The target was a DUF7572 domain-containing protein from an unclassified member of the Caudoviricetes, the tailed phages. Its site was a largely hydrophobic patch of strands, bordered by loops carrying aromatic and charged side chains.

Target sequence: MTIDIAPQARTKIATLVKRDLDGFRGEAHLYHVTDGVHEGYVVVSGVVAFDTGPETYIFPADEHGNVVSWGELAGSFKGDIDHERALRDAGFTISLGELRAA

Starting nanobody: QVKLEESGGGSVQAGGSLRLSCAASGHTEIRLFMGWFRQVPGKEREGVARISRIGGRTWYADSVRDRFTISQDNAKNTVYLQMNSLKLEDTAIYYCTLFILVYTGKYEFEYVWGQGTQVTVSS

Structure prediction before any mutation:
Amino acid sequence: MTIDIAPQARTKIATLVKRDLDGFRGEAHLYHVTDGVHEGYVVVSGVVAFDTGPETYIFPADEHGNVVSWGELAGSFKGDIDHERALRDAGFTISLGELRAA
Amino acid sequence: QVKLEESGGGSVQAGGSLRLSCAASGHTEIRLFMGWFRQVPGKEREGVARISRIGGRTWYADSVRDRFTISQDNAKNTVYLQMNSLKLEDTAIYYCTLFILVYTGKYEFEYVWGQGTQVTVSS
């Protein structure tokens, strides 16, 4: 079951699960994602690329933050490290959720 | 673990053309883009061109825009740099690069670098 990141009619919700995953070097956050019918997880990870500067990537993941496919590349967001904007550009509405990492 | 093999460098007169190739081989990883940097001895490396593995989006340094074209053959894991209208200032060591997400106990982004190939432009 896979959340489709292409534009569509159903409302897609991303809810922050955990900030700063221990399994990643750098700024990586785990989100639960759903379109009301399907559910899953993504890791959204920022990096400063040597030549082009900051970028944000979205990877399909399991509930523990493991990338579920080595060959799969979620879309990239060039020009900034902005986890929520990357998700909004992929068509998600960001739920604030009840948990906030402090 | 992954290796980059460059070819196609050499000497050419100003106004001439060269085509560089770089093939990636080795272990499976998430490959984000391939590209080229260059370095004049005594100076910092500078980006020349890159192409995203998915979607084929390109980027070029201003100094080479409209003269250089990057392309890829994903089936062969190979990137090409067509260098036209070469100038004296294009003389440098050209390094192929691959940008990956790798797992070594943690996920991390890495650049993989080739050994470099010399391009010499003479008048």
């Amino acid at each position: 079951m896979t959340i489709d990141i292409a534009p569509q009619a159903r409302t897609k919700i991303a809810t922050l699960v955990k900030r700063d995953l221990d399994g990643f070097r750098g700024e990586a956050h785990l989100y639960h994602v759903t379109d009301g019918v399907h559910e899953g997880y993504v890791v959204v990870s920022g990096v400063v690329a040597f030549d082009t500067g900051p970028e944000t990537y979205i990877f399909p993941a399991d509930e523990h933050g493991n990338v579920v496919s080595w060959g799969e590349l979620a879309g990239s967001f060039k020009g900034d490290i902005d986890h929520e904007r990357a998700l909004r550009d992929a068509g998600f509405t960001i739920s604030l959720g009840e948990l906030r990492a402090a | 673990q992954v290796k980059l093999e460059e070819s196609g460098g050499g000497s050419v007169q100003a106004g001439g053309s060269l085509r560089l190739s770089c093939a990636a081989s080795g272990h499976t990883e998430i490959r984000l883009f391939m590209g080229w940097f260059r370095q004049v001895p005594g100076k910092e490396r500078e980006g020349v061109a890159r192409i995203s593995r998915i979607g084929g989006r390109t980027w070029y340094a201003d100094s080479v825009r409209d003269r250089f074209t990057i392309s890829q053959d994903n089936a062969k894991n190979t990137v090409y740099l067509q260098m036209n209208s070469l100038k004296l200032e294009d003389t440098a060591i050209y390094y192929c690069t691959l940008f990956i997400l790798v797992y070594t106990g943690k996920y991390e982004f890495e650049y993989v670098w080739g050994q470099g190939t010399q391009v010499t432009v003479s008048s």

The structures were predicted, and every effect on binding was judged from a computed assessment of the interface, with nothing measured. Residues are numbered sequentially along each chain, not by an antibody scheme. Each design was made from the best one so far, called the template.

The first design changed the binder's arginine 31 to isoleucine in CDR1 and leucine 101 to phenylalanine in CDR3. Arg31 had no lasting contact, while Leu101 lay against target Phe59. The modelled interface improved, and this became the template. Ile31 stayed clear, but Phe101 reached target Phe24, Val67 and Trp70 as well as Phe59. The ring plausibly filled this hydrophobic corner better, though neither substitution was tested alone.

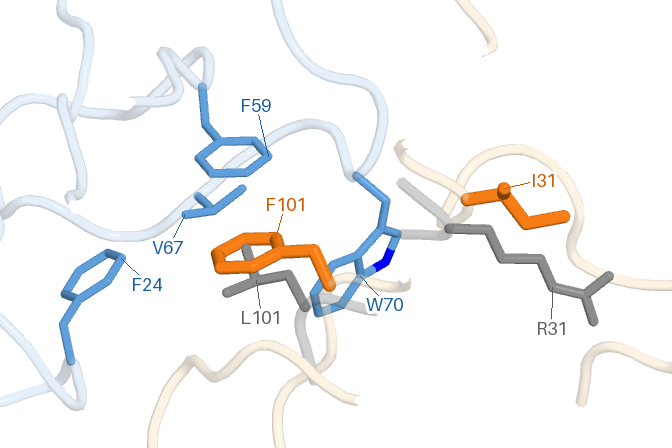
Leucine 101 to phenylalanine and arginine 31 to isoleucine, with old side chains gray, new ones orange, and target Phe24, Phe59, Val67 and Trp70 blue. Here and below, any dashes link polar atoms that lie close in one sampled model; the text goes by what most predictions agree on, which may be fewer bonds.

Next came phenylalanine 33 to serine, removing a CDR1 ring that touched target Phe77. Predicted affinity rose sharply, and the substitution was kept. Ser33 found no consistent partner, but binder Phe99 gained target Ala49, binder Tyr107 regained target Asn66, and binder Arg50 lost its salt bridge to target Glu55. Removing bulk may have let the neighbouring residues seat better.

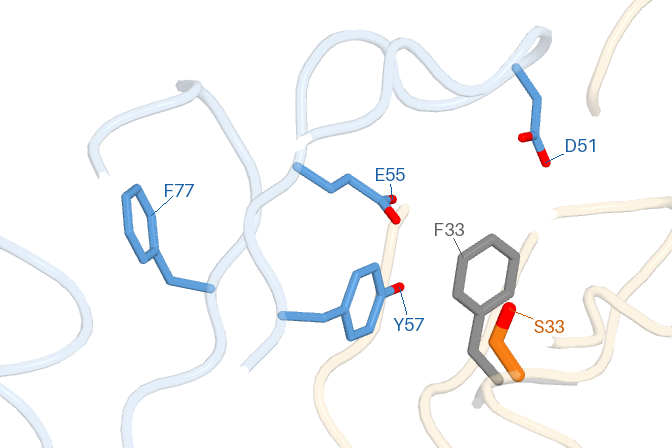
Phenylalanine 33 to serine, with target Asp51, Glu55, Tyr57 and Phe77.

Arginine 50 to serine in CDR2 was paired with tyrosine 107 to threonine in CDR3. Arg50 now formed a salt bridge with target Asp51 and touched Thr52. Tyr107 made main-chain hydrogen bonds with target Gly23 and Arg25, bonded to the Val67 backbone, and nestled among Phe24, Asn66 and Val67. The modelled interface deteriorated badly. The nanobody sat differently, with Ser50 at target Val37 and His38, and Thr107 at target Ile58, probably because two anchors had gone together.

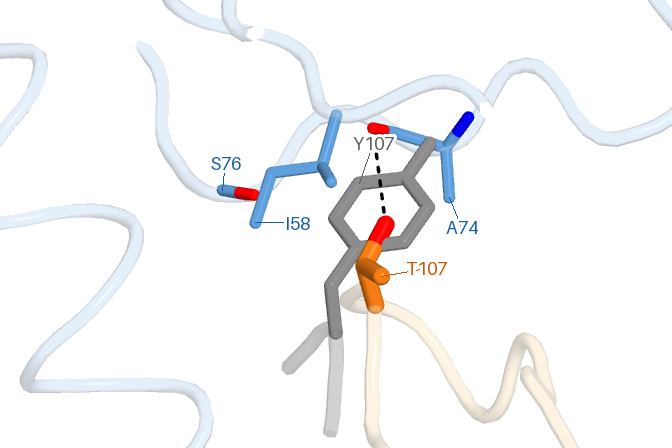
Tyrosine 107 to threonine, with the old binder laid onto the new pose beside target Ile58, Ala74 and Ser76.

Another design combined lysine 106 to histidine with tyrosine 107 to glutamine. Lys106, in CDR3, rested on target Gly23 and Arg25, the loop that Tyr107 also held. Predicted affinity fell steeply, and the binder could not be placed reliably. Its grip on that loop may have suffered from either change.

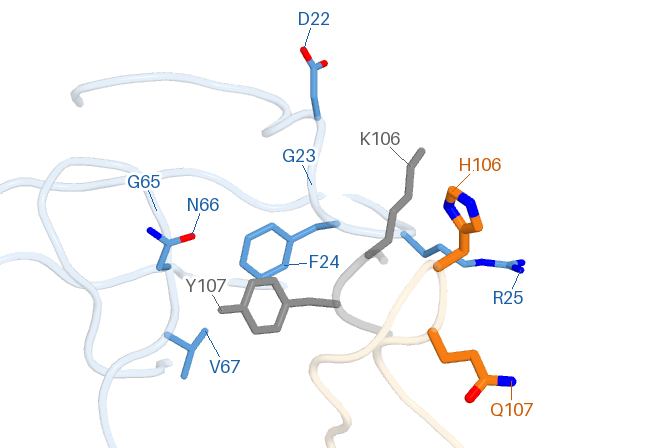
Lysine 106 to histidine and tyrosine 107 to glutamine, overlaid on the earlier pose with target Gly23, Phe24, Arg25 and Val67.

Phenylalanine 99 to proline and phenylalanine 109 to glycine replaced two CDR3 rings. Both touched target Val47 and Tyr57, with Phe99 also reaching Ala49, and Phe109 reaching Ser45 and Phe59. The result was a much poorer modelled interface with no dependable orientation. Lost hydrophobic cover and an altered loop backbone were both plausible causes.

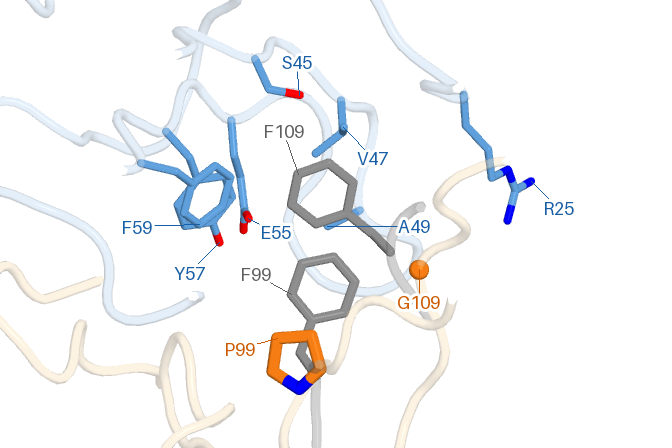
Phenylalanine 99 to proline and phenylalanine 109 to glycine, with target Val47, Ala49, Tyr57 and Phe59.

Isoleucine 30 to asparagine in CDR1 came with isoleucine 54 to alanine in CDR2. The isoleucines touched target Trp70 and Glu72, respectively. Predicted affinity rose, and both substitutions entered the template. The new residues kept those partners, while binder Phe109 lost target Ser45, so the contacts did not explain the gain.

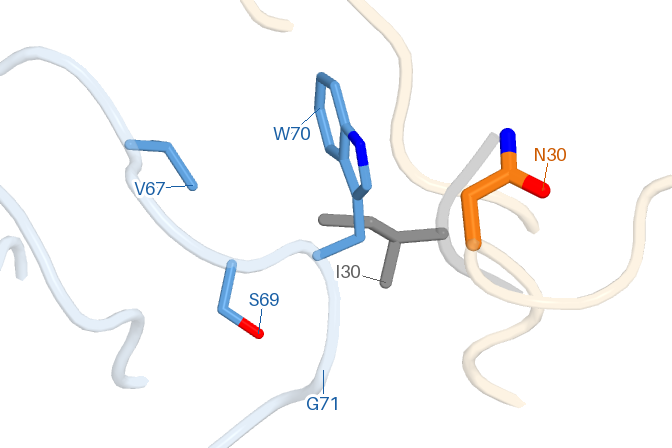
Isoleucine 30 to asparagine, with target Val67, Ser69, Trp70 and Gly71.

The next design changed serine 52 to leucine in CDR2 and phenylalanine 109 to threonine. Ser52 had hydrogen-bonded to target Lys78, and Phe109 covered target Val47, Tyr57 and Phe59. The modelled interface deteriorated markedly. Leu52 met target Tyr57 instead, Thr109 retained only Val47, and binder Phe101 lost target Val67. Both the missing hydrogen bond and the thinner packing probably mattered.

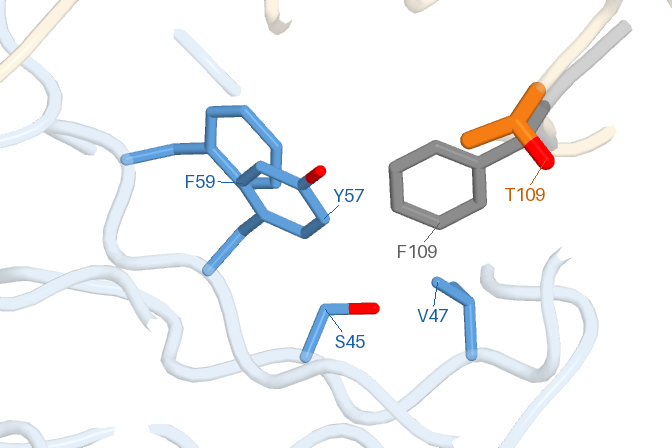
Phenylalanine 109 to threonine, with target Ser45, Val47, Tyr57 and Phe59.

Phenylalanine 99 to leucine was tried alone, where the ring lay over target Val47, Ala49 and Tyr57. There was a large fall in predicted affinity, and the binder's placement became uncertain. Hydrophobicity alone seemed insufficient here without the ring's size or flat face.

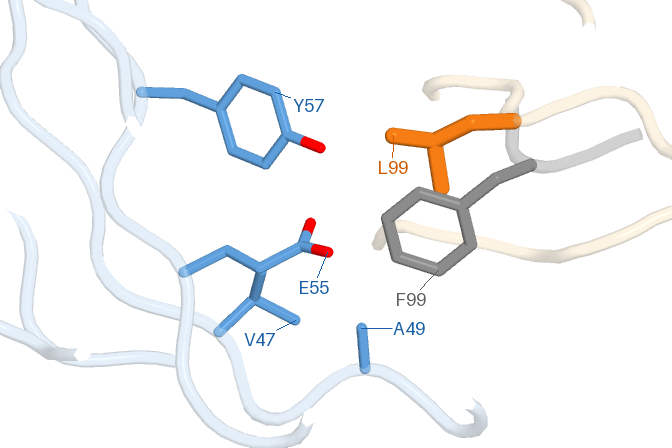
Phenylalanine 99 to leucine, with target Val47, Ala49, Glu55 and Tyr57.

Tyrosine 111 to arginine altered a CDR3 residue that leaned on target Phe50 and Asp51, hydrogen-bonding to both backbones and to the aspartate itself. The modelled interface deteriorated severely, leaving no trustworthy arrangement. Although arginine can pair with aspartate, it apparently could not replace that mix of packing and hydrogen bonds.

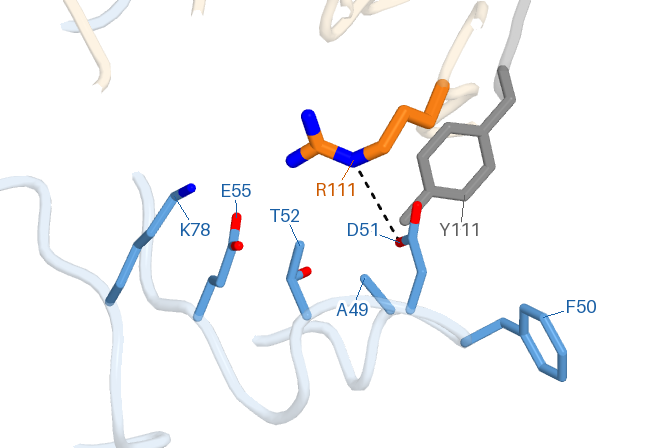
Tyrosine 111 to arginine, with target Ala49, Phe50, Asp51 and Thr52.

Asparagine 30 to lysine, beside target Trp70, was combined with phenylalanine 109 to tyrosine, over target Val47, Tyr57 and Phe59. Predicted affinity was essentially unchanged, so the template stayed. Both residues kept those contacts, and Tyr109 added a hydrogen bond to target Ser45. Retaining the ring likely preserved the fit.

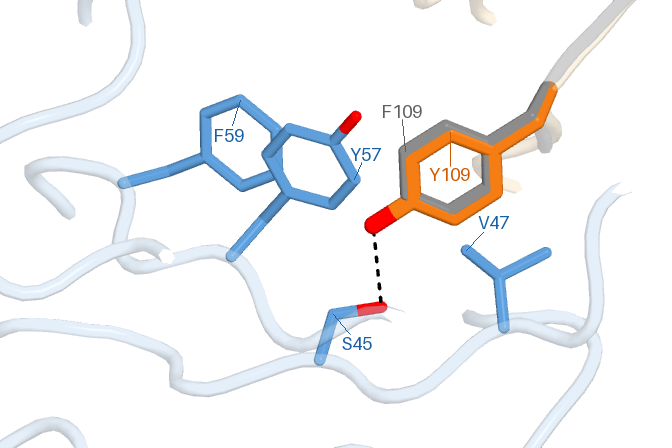
Phenylalanine 109 to tyrosine, with target Ser45, Val47, Tyr57 and Phe59.

Then came tyrosine 107 to glutamate. Besides making its backbone hydrogen bonds, the tyrosine by now touched target Phe24, Asn66, Val67 and Trp70. Predicted affinity dropped a long way. Glu107 only grazed target Arg25, binder Glu108 lost its salt bridge to that arginine, and binder Arg57 left target Phe77. A carboxylate presumably suited this mostly nonpolar niche poorly.

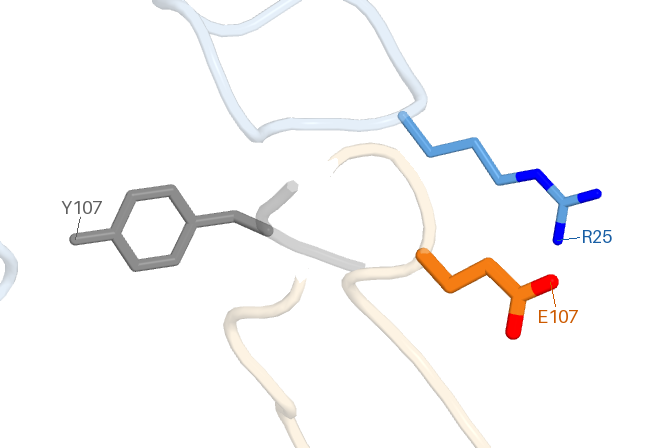
Tyrosine 107 to glutamate, with the old binder laid onto the new pose near target Arg25.

Serine 33 to aspartate accompanied tyrosine 107 to leucine. Ser33 just brushed target Lys78, whereas Tyr107 filled the niche by target Phe24 and Val67. The modelled interface became far worse, with no settled binding mode. Leucine lacks tyrosine's ring and hydroxyl, and aspartate may have brought charge too near the target's acidic residues, but the effects could not be separated.

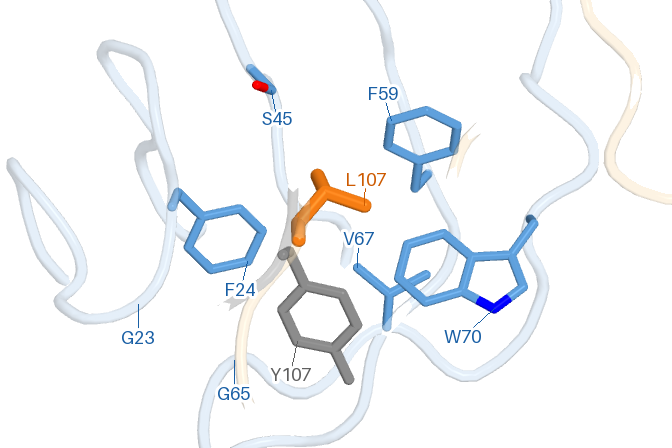
Tyrosine 107 to leucine, with target Gly23, Phe24, Val67 and Trp70.

Tyrosine 111 to methionine revisited the contact with target Phe50 and Asp51. Predicted affinity fell heavily. Met111 made only glancing contact with Phe50, and the hydrogen bonds disappeared. Binder Phe109 regained target Ser45, while binder Arg57 lost target Phe77. A flexible, nonpolar chain seemed unable to hold this loop.

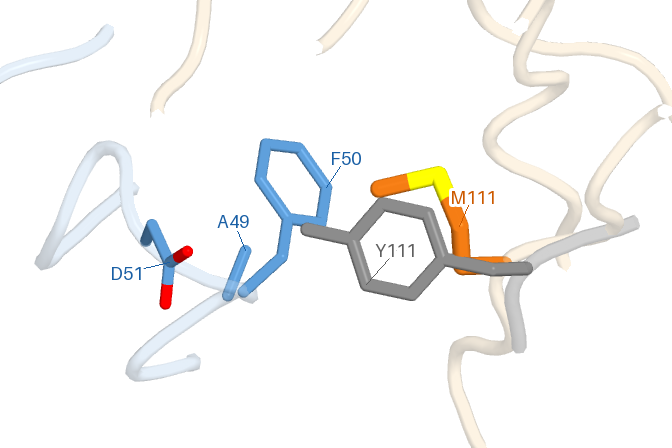
Tyrosine 111 to methionine, with target Ala49, Phe50 and Asp51.

Arginine 50 to leucine and phenylalanine 109 to leucine changed the salt-bridge partner of target Asp51 and the ring over target Val47, Tyr57 and Phe59. The modelled interface deteriorated greatly, and no convincing complex emerged. Lost charge pairing, lost aromatic packing or both could have been responsible.

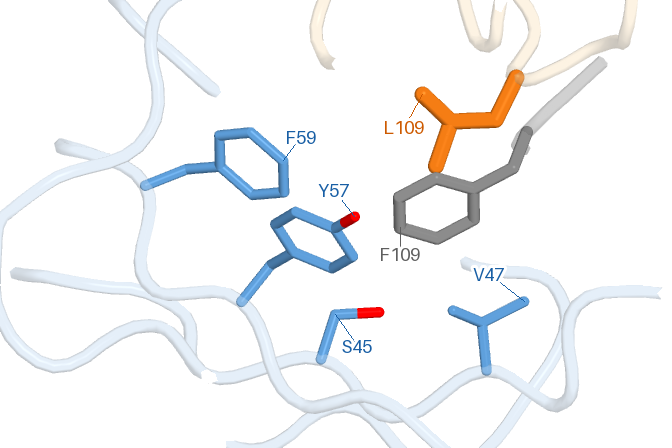
Phenylalanine 109 to leucine, overlaid on the earlier pose with target Ser45, Val47, Tyr57 and Phe59.

Serine 33 to phenylalanine, near target Lys78, was then paired with phenylalanine 109 to leucine on the same strand patch. Predicted affinity fell far below the template's, and the pose was unreliable. Restoring Phe33 reversed an earlier gain, so renewed crowding may have contributed.

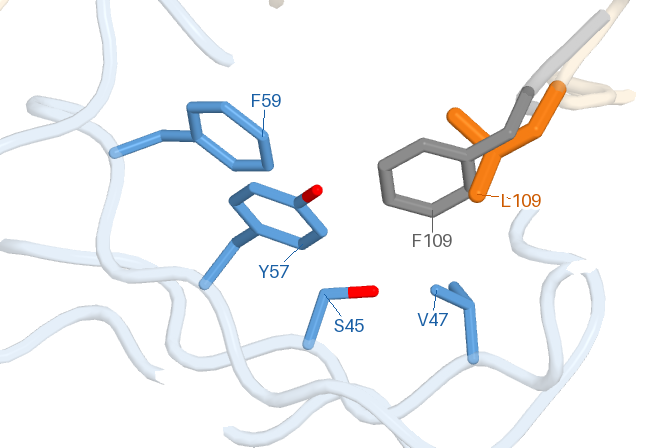
Phenylalanine 109 to leucine, with target Ser45, Val47, Tyr57 and Phe59.

Phenylalanine 109 to leucine was also made by itself, against target Val47, Tyr57 and Phe59. The modelled interface deteriorated drastically, again without a secure placement. This substitution could therefore have accounted for both preceding losses, and it suggested that the patch needed a broad aromatic face.

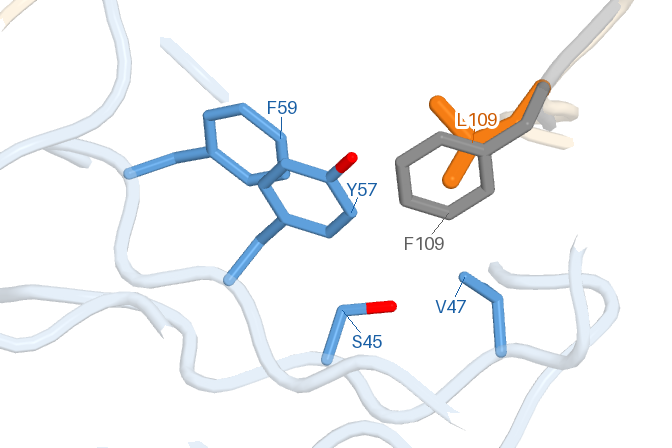
The single substitution of phenylalanine 109 to leucine, beside target Val47, Tyr57 and Phe59.

Glutamate 108 to asparagine was combined with tyrosine 111 to phenylalanine in CDR3. Glu108 had formed a salt bridge with target Arg25, and Tyr111 had held target Phe50 and Asp51. A steep fall in predicted affinity followed, with the binder's position unresolved. The missing charge or the missing hydroxyl might explain it, but neither was isolated.

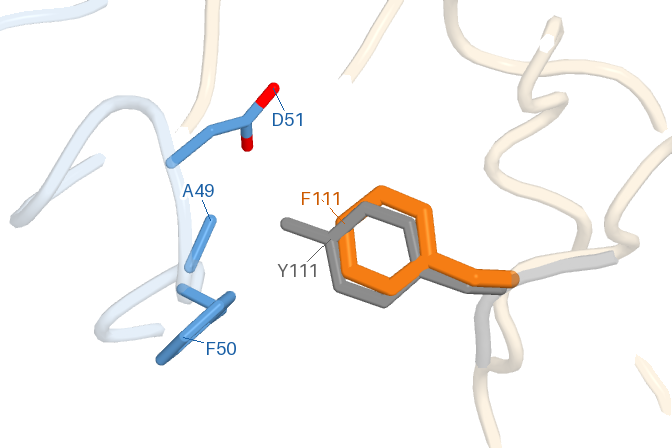
Tyrosine 111 to phenylalanine, overlaid on the earlier pose with target Ala49, Phe50 and Asp51.

The best design overall was the sixth, carrying Asn30, Ile31, Ser33, Ala54 and Phe101. Its interface was confidently modelled, and its predicted affinity stood far above that of the starting nanobody.

Final sequence: QVKLEESGGGSVQAGGSLRLSCAASGHTENILSMGWFRQVPGKEREGVARISRAGGRTWYADSVRDRFTISQDNAKNTVYLQMNSLKLEDTAIYYCTLFIFVYTGKYEFEYVWGQGTQVTVSS

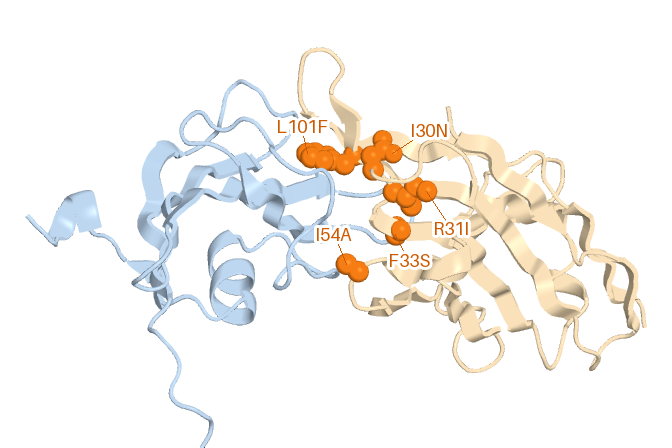
The whole final complex, with the target pale blue, the binder pale orange and side chains that differ from the start as orange spheres.

Against this target, the predictions favored an aromatic CDR3. Binder Phe99 and Phe109 covered the strands around target Val47 and Tyr57, with tyrosine apparently tolerated at 109, and Phe101 extended that cover toward target Val67 and Trp70. Binder Tyr107 and Tyr111 held the flanking loops by combining ring packing with hydrogen bonds. Around this core, the best model kept salt bridges from binder Arg50, Arg57 and Glu108 to target Asp51, Glu72 and Arg25, respectively, though none was tested alone.

The predictions also favored a small serine over phenylalanine at binder position 33, the only gain traced to a single substitution. They argued against leucine at 99 or 109, glutamate at 107, and arginine or methionine at 111. Every design that removed one of those four rings had much lower predicted affinity.